Mutating an antibody Fv against a thioredoxin-like protein

The target is the thioredoxin-like negative regulator of GroEL from Burkholderiales, possibly just one domain of it.

Target sequence: MSAVLDLYCLCAEWCGTCREVRPTLEGLAAADAGLRLQWVDIEDEAERVGDLDIETFPTLLLAQGEQVLFFGPSLPQEAALRQLVLRAQEGRALQGAEPQAQALLQRLRG

Starting Fv, numbered sequentially along each chain: VH: DVQLQESGPGLVKPSQSLSLTCTVTGYSSTTFPLWNWIRQFPGNELEWMGYISYRGRTNYNPSLKSRISITRDTSKNQFFLQLNPVTTEDTATYYCARRPADIYDSHYWGQGTLVTVSA VL: DIKMTQSPSLMSASPGEKVTMTCSASSSIVIVYWYQQKPRSSPKPWIYLNSFLYSGVPARFSGSGSGTSYSLTISSMEAEDAATYYCQQSLNGTTTFGAGTKLEIK

Modelled complex:
Amino acid sequence: MSAVLDLYCLCAEWCGTCREVRPTLEGLAAADAGLRLQWVDIEDEAERVGDLDIETFPTLLLAQGEQVLFFGPSLPQEAALRQLVLRAQEGRALQGAEPQAQALLQRLRG
Amino acid sequence: DVQLQESGPGLVKPSQSLSLTCTVTGYSSTTFPLWNWIRQFPGNELEWMGYISYRGRTNYNPSLKSRISITRDTSKNQFFLQLNPVTTEDTATYYCARRPADIYDSHYWGQGTLVTVSA
Amino acid sequence: DIKMTQSPSLMSASPGEKVTMTCSASSSIVIVYWYQQKPRSSPKPWIYLNSFLYSGVPARFSGSGSGTSYSLTISSMEAEDAATYYCQQSLNGTTTFGAGTKLEIK
Repeated sequence: MSAVLDLYCLCAEWCGTCREVRPTLEGLAAADAGLRLQWVDIEDEAERVGDLDIETFPTLLLAQGEQVLFFGPSLPQEAALRQLVLRAQEGRALQGAEPQAQALLQRLRG
Repeated sequence: DVQLQESGPGLVKPSQSLSLTCTVTGYSSTTFPLWNWIRQFPGNELEWMGYISYRGRTNYNPSLKSRISITRDTSKNQFFLQLNPVTTEDTATYYCARRPADIYDSHYWGQGTLVTVSA
Repeated sequence: DIKMTQSPSLMSASPGEKVTMTCSASSSIVIVYWYQQKPRSSPKPWIYLNSFLYSGVPARFSGSGSGTSYSLTISSMEAEDAATYYCQQSLNGTTTFGAGTKLEIK
């Protein structure tokens, strides 16, 4: 059985794109028991985000367990978000598995 | 409206320090976007130099890291560029810029200031 | 660092022509931004996240691409579109720009 894919969406309340993307991601997670959405407000959760400066919203971290599969900005369209999730669920390492992203995942799981 | 204005000397001698100020008017907007310095060389090539973040953290272009410093004074709504030492290859138009995080955020670059590095 | 290569460096188009310019990345990226710059002006944000137009950008502009290849298209050239267009990426926190495509009106 495939492990659950965790999608951490790093966003800010003042970001209009983030407010638009949230229902899309919630819908994807509601339709797929293998996908777990975690919304991370970069201001409210500043200690968990750590020293990262988020330049572009939304920024996503996709992981299975302790393995980062994707870290970086994402297109806000549903088709792009769905495709990213599907590729990550296939177990392919997509991009962004650098030490910073692994450290972030550990803080987010913690 | 938020406006950005670059100021500083237009002529700097080689081996000296380049110092520029970006003054932000319209709002006290130091709490959320990234505040960038970008330069454009005489051949029109653009180079991102670095930013100072809403939390006061800096990130620099690796090619400049030994020579660059970006700081801010939140009480004056200003942020600063220092580049030391300079050569004639640092002759460029220098822009301060606020990059929008999304399509709803107001954004533009300042008008730019030409700095000539010449003996 | 990821190098962004724009082509052509210079092009001309008559009013009404379709214009396409490209931006290639030295390794795979996800997101490209485009800027329009006219003489004696600062660059203006034009297209973000590959295909979304900033406010005030005419609907005749579009953007597309994935992986290493991205493009900006003008469906029907107008005189006001004559400008230099730059692409930009910011993967891993560092920003790089293409060298620009200068678009002239015939």

All structures and binding outcomes here are computed, and none has been checked by experiment.

Round 1 is heavy-chain F32→Y + A101→L. F32 grazes target W14 and E43, while A101 lies against W14 and F57. The pair is predicted to boost affinity and becomes the parent sequence. Y32 now packs against W14, and heavy-chain L101 and I103 gain backbone hydrogen bonds to target F57. Larger side chains plausibly seat the loops better on this aromatic patch, though neither mutation is tested alone.

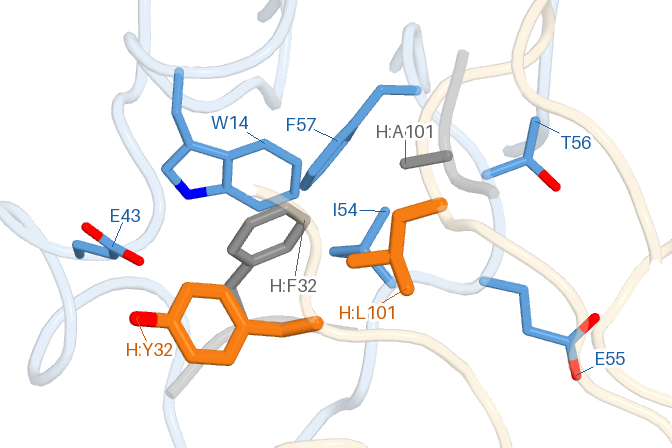
Heavy-chain F32→Y and A101→L near target W14 and F57, with old side chains gray, new ones orange and target residues blue. Each close-up shows one of several predicted models, with close polar atoms joined by dashes; the text follows the consensus of the predictions, so the two can differ.

Round 2 is heavy-chain T31→A + L34→V + R55→K. T31 contacts target W14, L34 contacts E55, and R55 hydrogen-bonds to the G50 and L52 backbone while salt-bridging D53. The predicted effect on affinity is strongly detrimental. A31 lets go, V34 hardly reaches E55, and K55 keeps only G50. Shortening several side chains at once may cost too much contact.

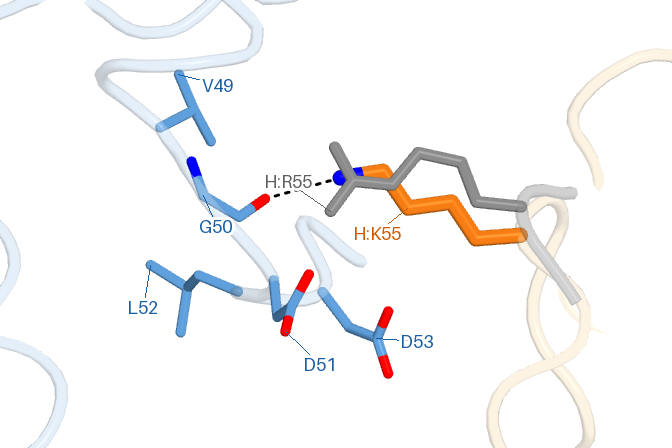
Heavy-chain R55→K beside target G50, L52 and D53.

Round 3 combines heavy-chain S53→D + D102→M with light-chain F52→L. S53 hydrogen-bonds to target D53, D102 to T17 and the G16 backbone, and F52 rests on Q77. With these included, the binder is expected to fall far short of the parent sequence. No reliable pose emerges, but aspartate facing aspartate could be repulsive, and methionine cannot replace D102's polar bonds.

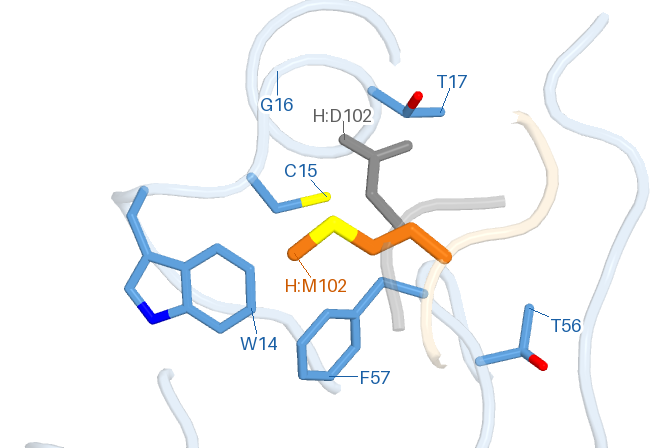
Heavy-chain D102→M, overlaid on the earlier design's pose, near target C15, G16 and T17.

Round 4 is light-chain L91→Q + N92→R. L91 sits on target P73, and N92 skims F71 and E98. Predicted affinity is improved, and both mutations carry forward. Q91 stays on P73, while R92 only brushes Q95, G96 and E98. Positive charge may suit this acidic target, but the contacts offer no clear explanation.

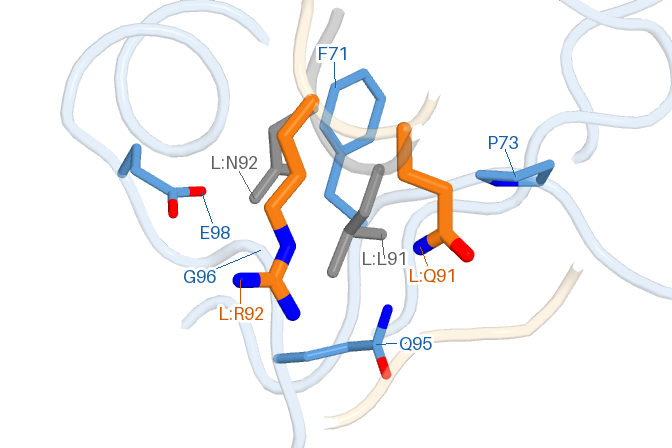
Light-chain L91→Q and N92→R near target P73, Q95 and E98.

Round 5 pairs heavy-chain R55→V with light-chain R92→Y. R55 engages target G50, L52 and D53, whereas R92 lies loosely by Q95, G96 and E98. Judged against the parent sequence, the modelled hold is much looser. Y92 settles on E98, but V55 detaches, the pose shifts, and heavy-chain Y51 and S53 lose hydrogen bonds. Valine's inability to bond to the target backbone is a likely contributor.

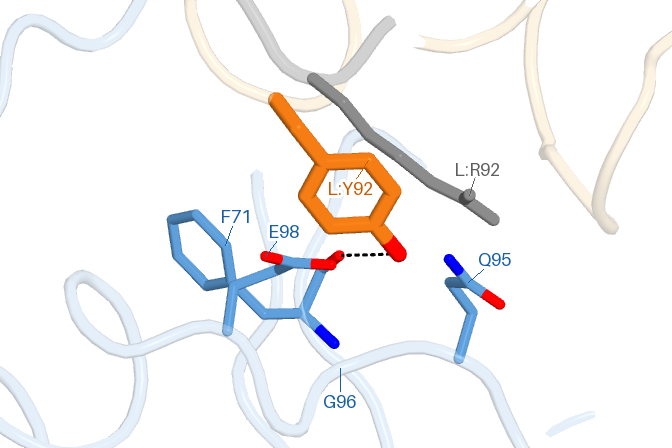
Light-chain R92→Y near target F71, Q95 and E98.

Round 6 is heavy-chain T31→L + Y51→I. T31 now only grazes target W14, while Y51 packs against E55 and hydrogen-bonds to it. The prediction is that this impairs binding. Neither replacement keeps a steady contact, and the loss of tyrosine's reach and hydroxyl seems the likelier cause.

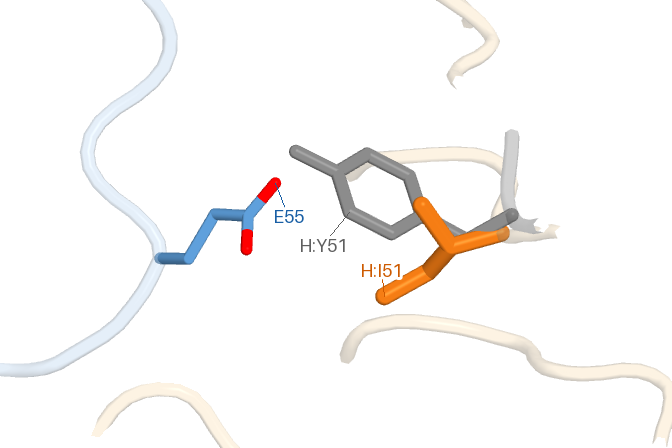
Heavy-chain Y51→I beside target E55.

Round 7 pairs heavy-chain L101→I with light-chain S90→G. L101 contacts target W14 and F57, and S90 skims E55. These mutations compromise predicted affinity. I101 keeps those contacts and adds E55 and T56, and G90 still skims E55, but heavy-chain R55 loses its bonds to L52 and D53. Branching nearer the backbone, or glycine's flexibility, may subtly alter the fit.

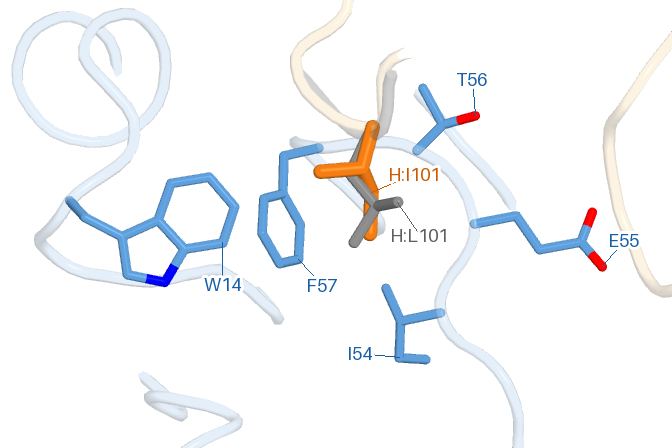
Heavy-chain L101→I near target W14, E55, T56 and F57.

Round 8 is heavy-chain T31→I + R55→K. T31 brushes target W14, and R55 bonds to G50, L52 and D53. Essentially no effect on affinity is expected, so the parent sequence stays. I31 still brushes W14, and K55 retains the G50 and L52 backbone bonds without the salt bridge. A long, positive donor apparently suffices here, so lysine alone is unlikely to explain round 2.

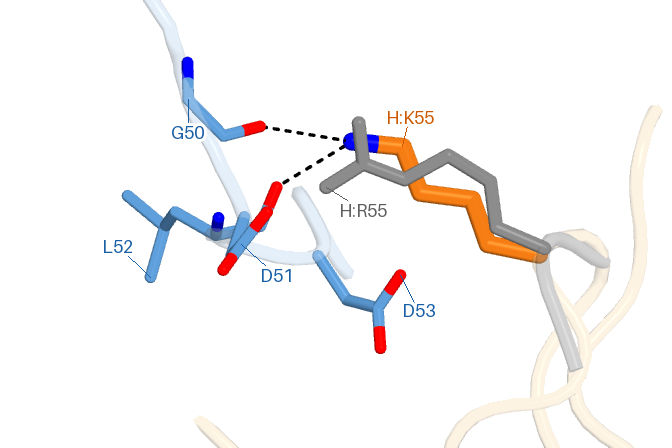
Heavy-chain R55→K near target G50, D51, L52 and D53.

Round 9 pairs heavy-chain Y32→H with light-chain S28→N. Y32 lies against target W14, and S28 just reaches Q95. With both included, the binder is predicted to track the parent sequence closely, and neither is kept. Both contacts persist, suggesting that another flat ring serves against tryptophan.

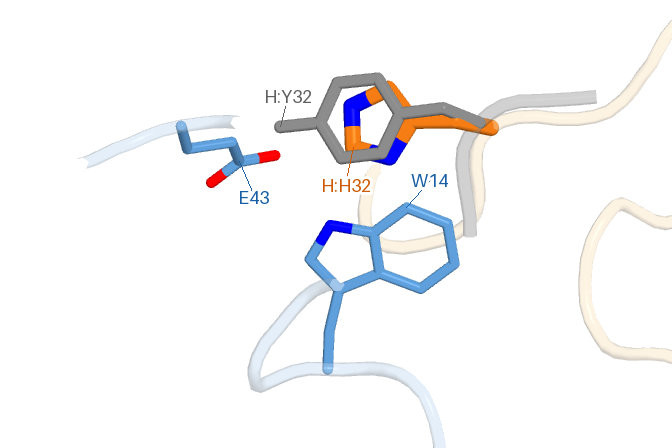
Heavy-chain Y32→H near target W14 and E43.

Round 10 pairs heavy-chain Y104→N with light-chain V32→L. Y104 contacts target T17 and P76 and hydrogen-bonds to Q77, while V32 has no lasting contact. Computed affinity is improved, making this the parent sequence. N104 hydrogen-bonds to T17, L32 stays off the target, and heavy-chain I103 gains packing on F57, although heavy-chain R99 loses its E55 salt bridge. Removing the ring may let the loop settle, but L32 could help indirectly.

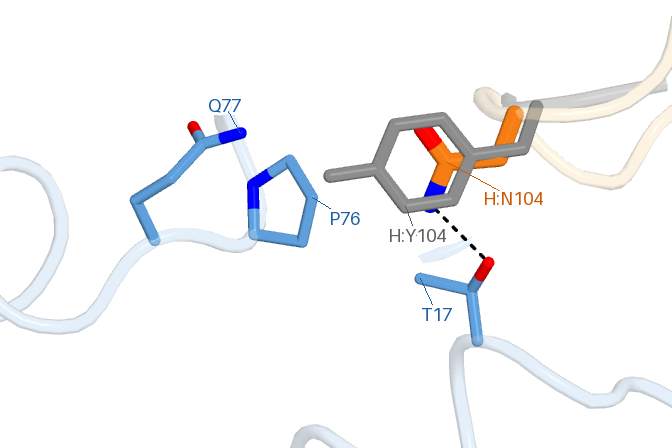
Heavy-chain Y104→N near target T17, P76 and Q77.

Round 11 combines heavy-chain N104→R + H107→M with light-chain N50→A. N104 bonds to target T17, H107 makes no steady contact, and N50 grazes L75. The modelled hold is firmer than the parent sequence's, and all three carry forward. R104 keeps the T17 bond, packs against that residue and salt-bridges E20. With M107 and A50 off the target, this charge pairing is the most plausible reason, though it is not isolated.

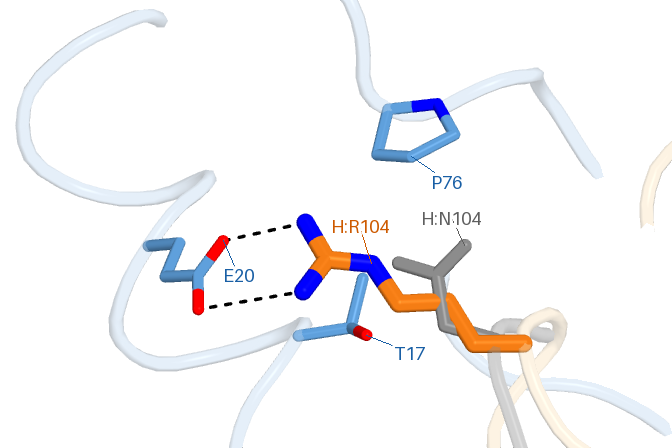
Heavy-chain N104→R near target T17 and E20.

Round 12 is light-chain V30→I + S90→L. V30 rests on target L75, and S90 has no regular partner. This probably makes no difference to predicted binding, and is not kept. I30 stays on L75 and L90 only brushes T56, so the added bulk seems to find little to fill.

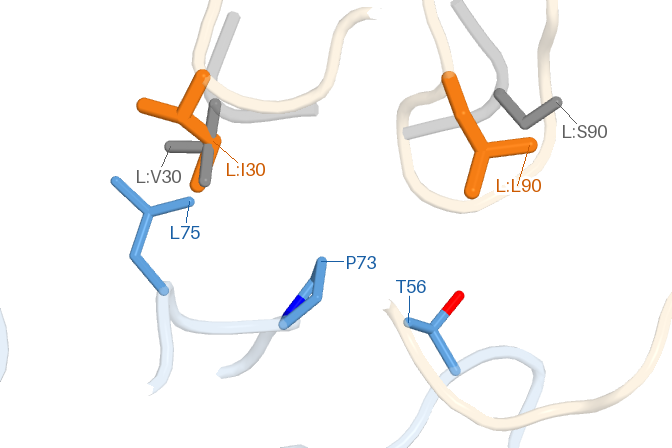
Light-chain V30→I and S90→L near target T56, P73 and L75.

Round 13 pairs heavy-chain P100→G with light-chain V30→I. P100 has no steady target contact, and V30 sits on L75. The mutations leave predicted affinity about where it was, so the parent sequence stands. G100 stays clear and I30 adds S74, but heavy-chain I103 loses packing on F57. These small changes may cancel.

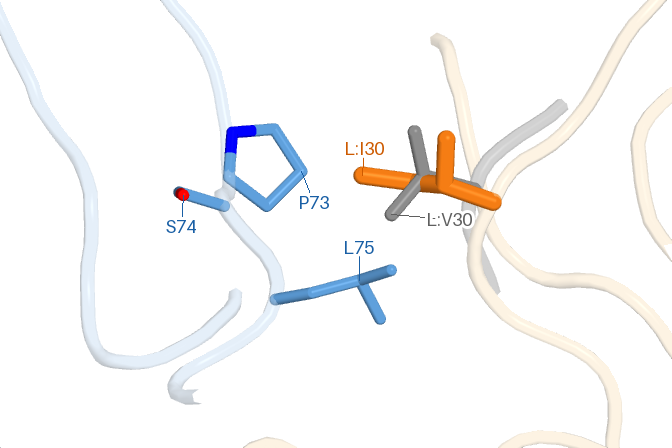
Light-chain V30→I near target P73, S74 and L75.

Round 14 is heavy-chain L34→M + I103→L. L34 contacts target E55, while I103 nestles among T56, F57, P58 and P76. The expected effect on affinity is detrimental. Both replacements keep the same partners, and heavy-chain R55 loses packing on D53. The contacts explain little, though exact side-chain shape may matter.

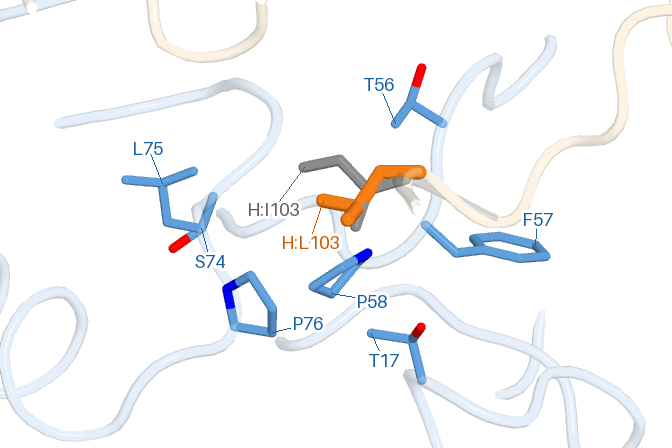
Heavy-chain I103→L among target T56, F57, P58 and P76.

Round 15 combines heavy-chain S53→N + R57→Y with light-chain G93→N. S53 hydrogen-bonds to target D53, R57 leans on it, and G93 skims E55. This variant is predicted to roughly match the parent sequence, which is retained. N53 preserves the bond, Y57 contacts D51, and N93 still skims E55. New hydrogen bonds from heavy-chain Y51 to D53 and heavy-chain N59 to E55 may offset heavy-chain R55's lost salt bridge.

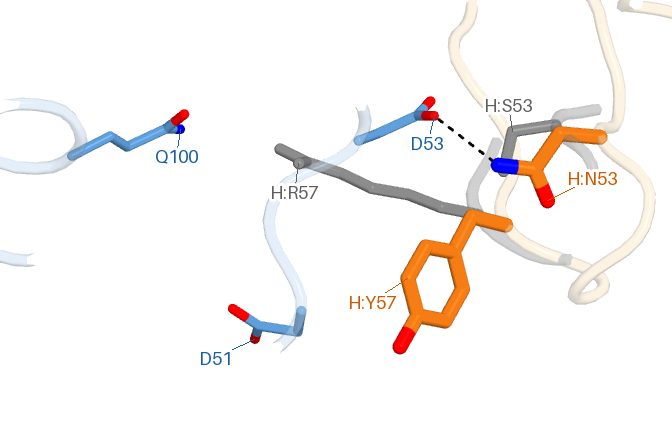
Heavy-chain S53→N and R57→Y near target D51 and D53.

Round 16 is heavy-chain Y51→L + D102→Y. Y51 hydrogen-bonds to target E55, while D102 contacts C15 and bonds to T17's side chain and backbone. Predicted affinity is severely compromised, with no dependable pose. Leucine has no hydroxyl for E55, and tyrosine may crowd the start of the target helix.

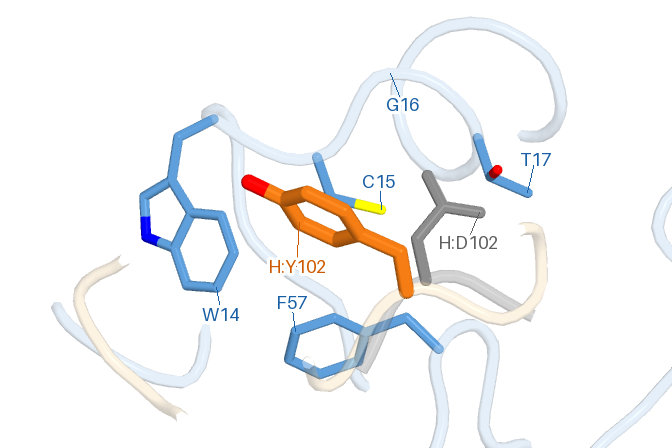
Heavy-chain D102→Y near target C15, G16 and T17.

The best design overall comes from round 11 and is predicted to bind far better than the start, with a confidently modelled interface. It carries heavy-chain F32→Y + A101→L + Y104→R + H107→M and light-chain V32→L + N50→A + L91→Q + N92→R.

Final sequence: VH: DVQLQESGPGLVKPSQSLSLTCTVTGYSSTTYPLWNWIRQFPGNELEWMGYISYRGRTNYNPSLKSRISITRDTSKNQFFLQLNPVTTEDTATYYCARRPLDIRDSMYWGQGTLVTVSA VL: DIKMTQSPSLMSASPGEKVTMTCSASSSIVILYWYQQKPRSSPKPWIYLASFLYSGVPARFSGSGSGTSYSLTISSMEAEDAATYYCQQSQRGTTTFGAGTKLEIK

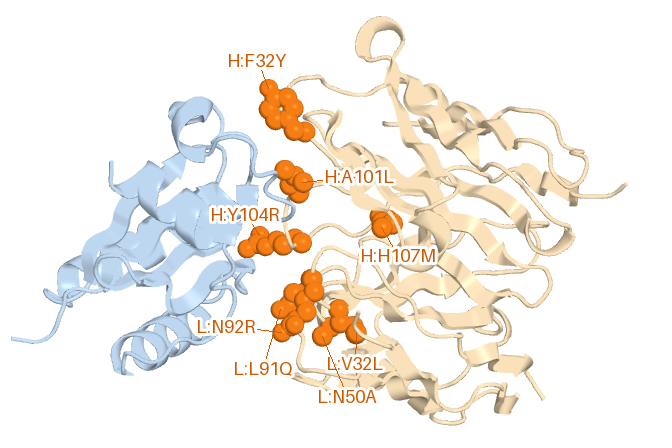
The final complex, with the target pale blue, the binder pale orange and side chains that differ from the start as orange spheres.

The predictions favor an interface carried mainly by the heavy chain. Target W14 and F57 suit a ring at heavy-chain 32 and leucine at 101, with isoleucine at 103 reaching P58 and P76, and both 101 and 103 bonding to F57's backbone. At target T17 and E20, heavy-chain aspartate at 102 and arginine at 104 fare best. The acidic stretch from target G50 to E55 favors heavy-chain tyrosine at 51, leucine at 34, a small neutral donor at 53, and arginine or lysine at 55. Light-chain V30 and I31 add hydrophobic contact with target L75 and P73.

Since mutations always come in groups, the cautions are inferences. The predictions argue against aliphatic residues at heavy-chain 51 or 55, an acid at 53, and bulky uncharged residues at 102. Even swapping leucine and isoleucine at heavy-chain 101 or 103 appears only in designs predicted to bind less well.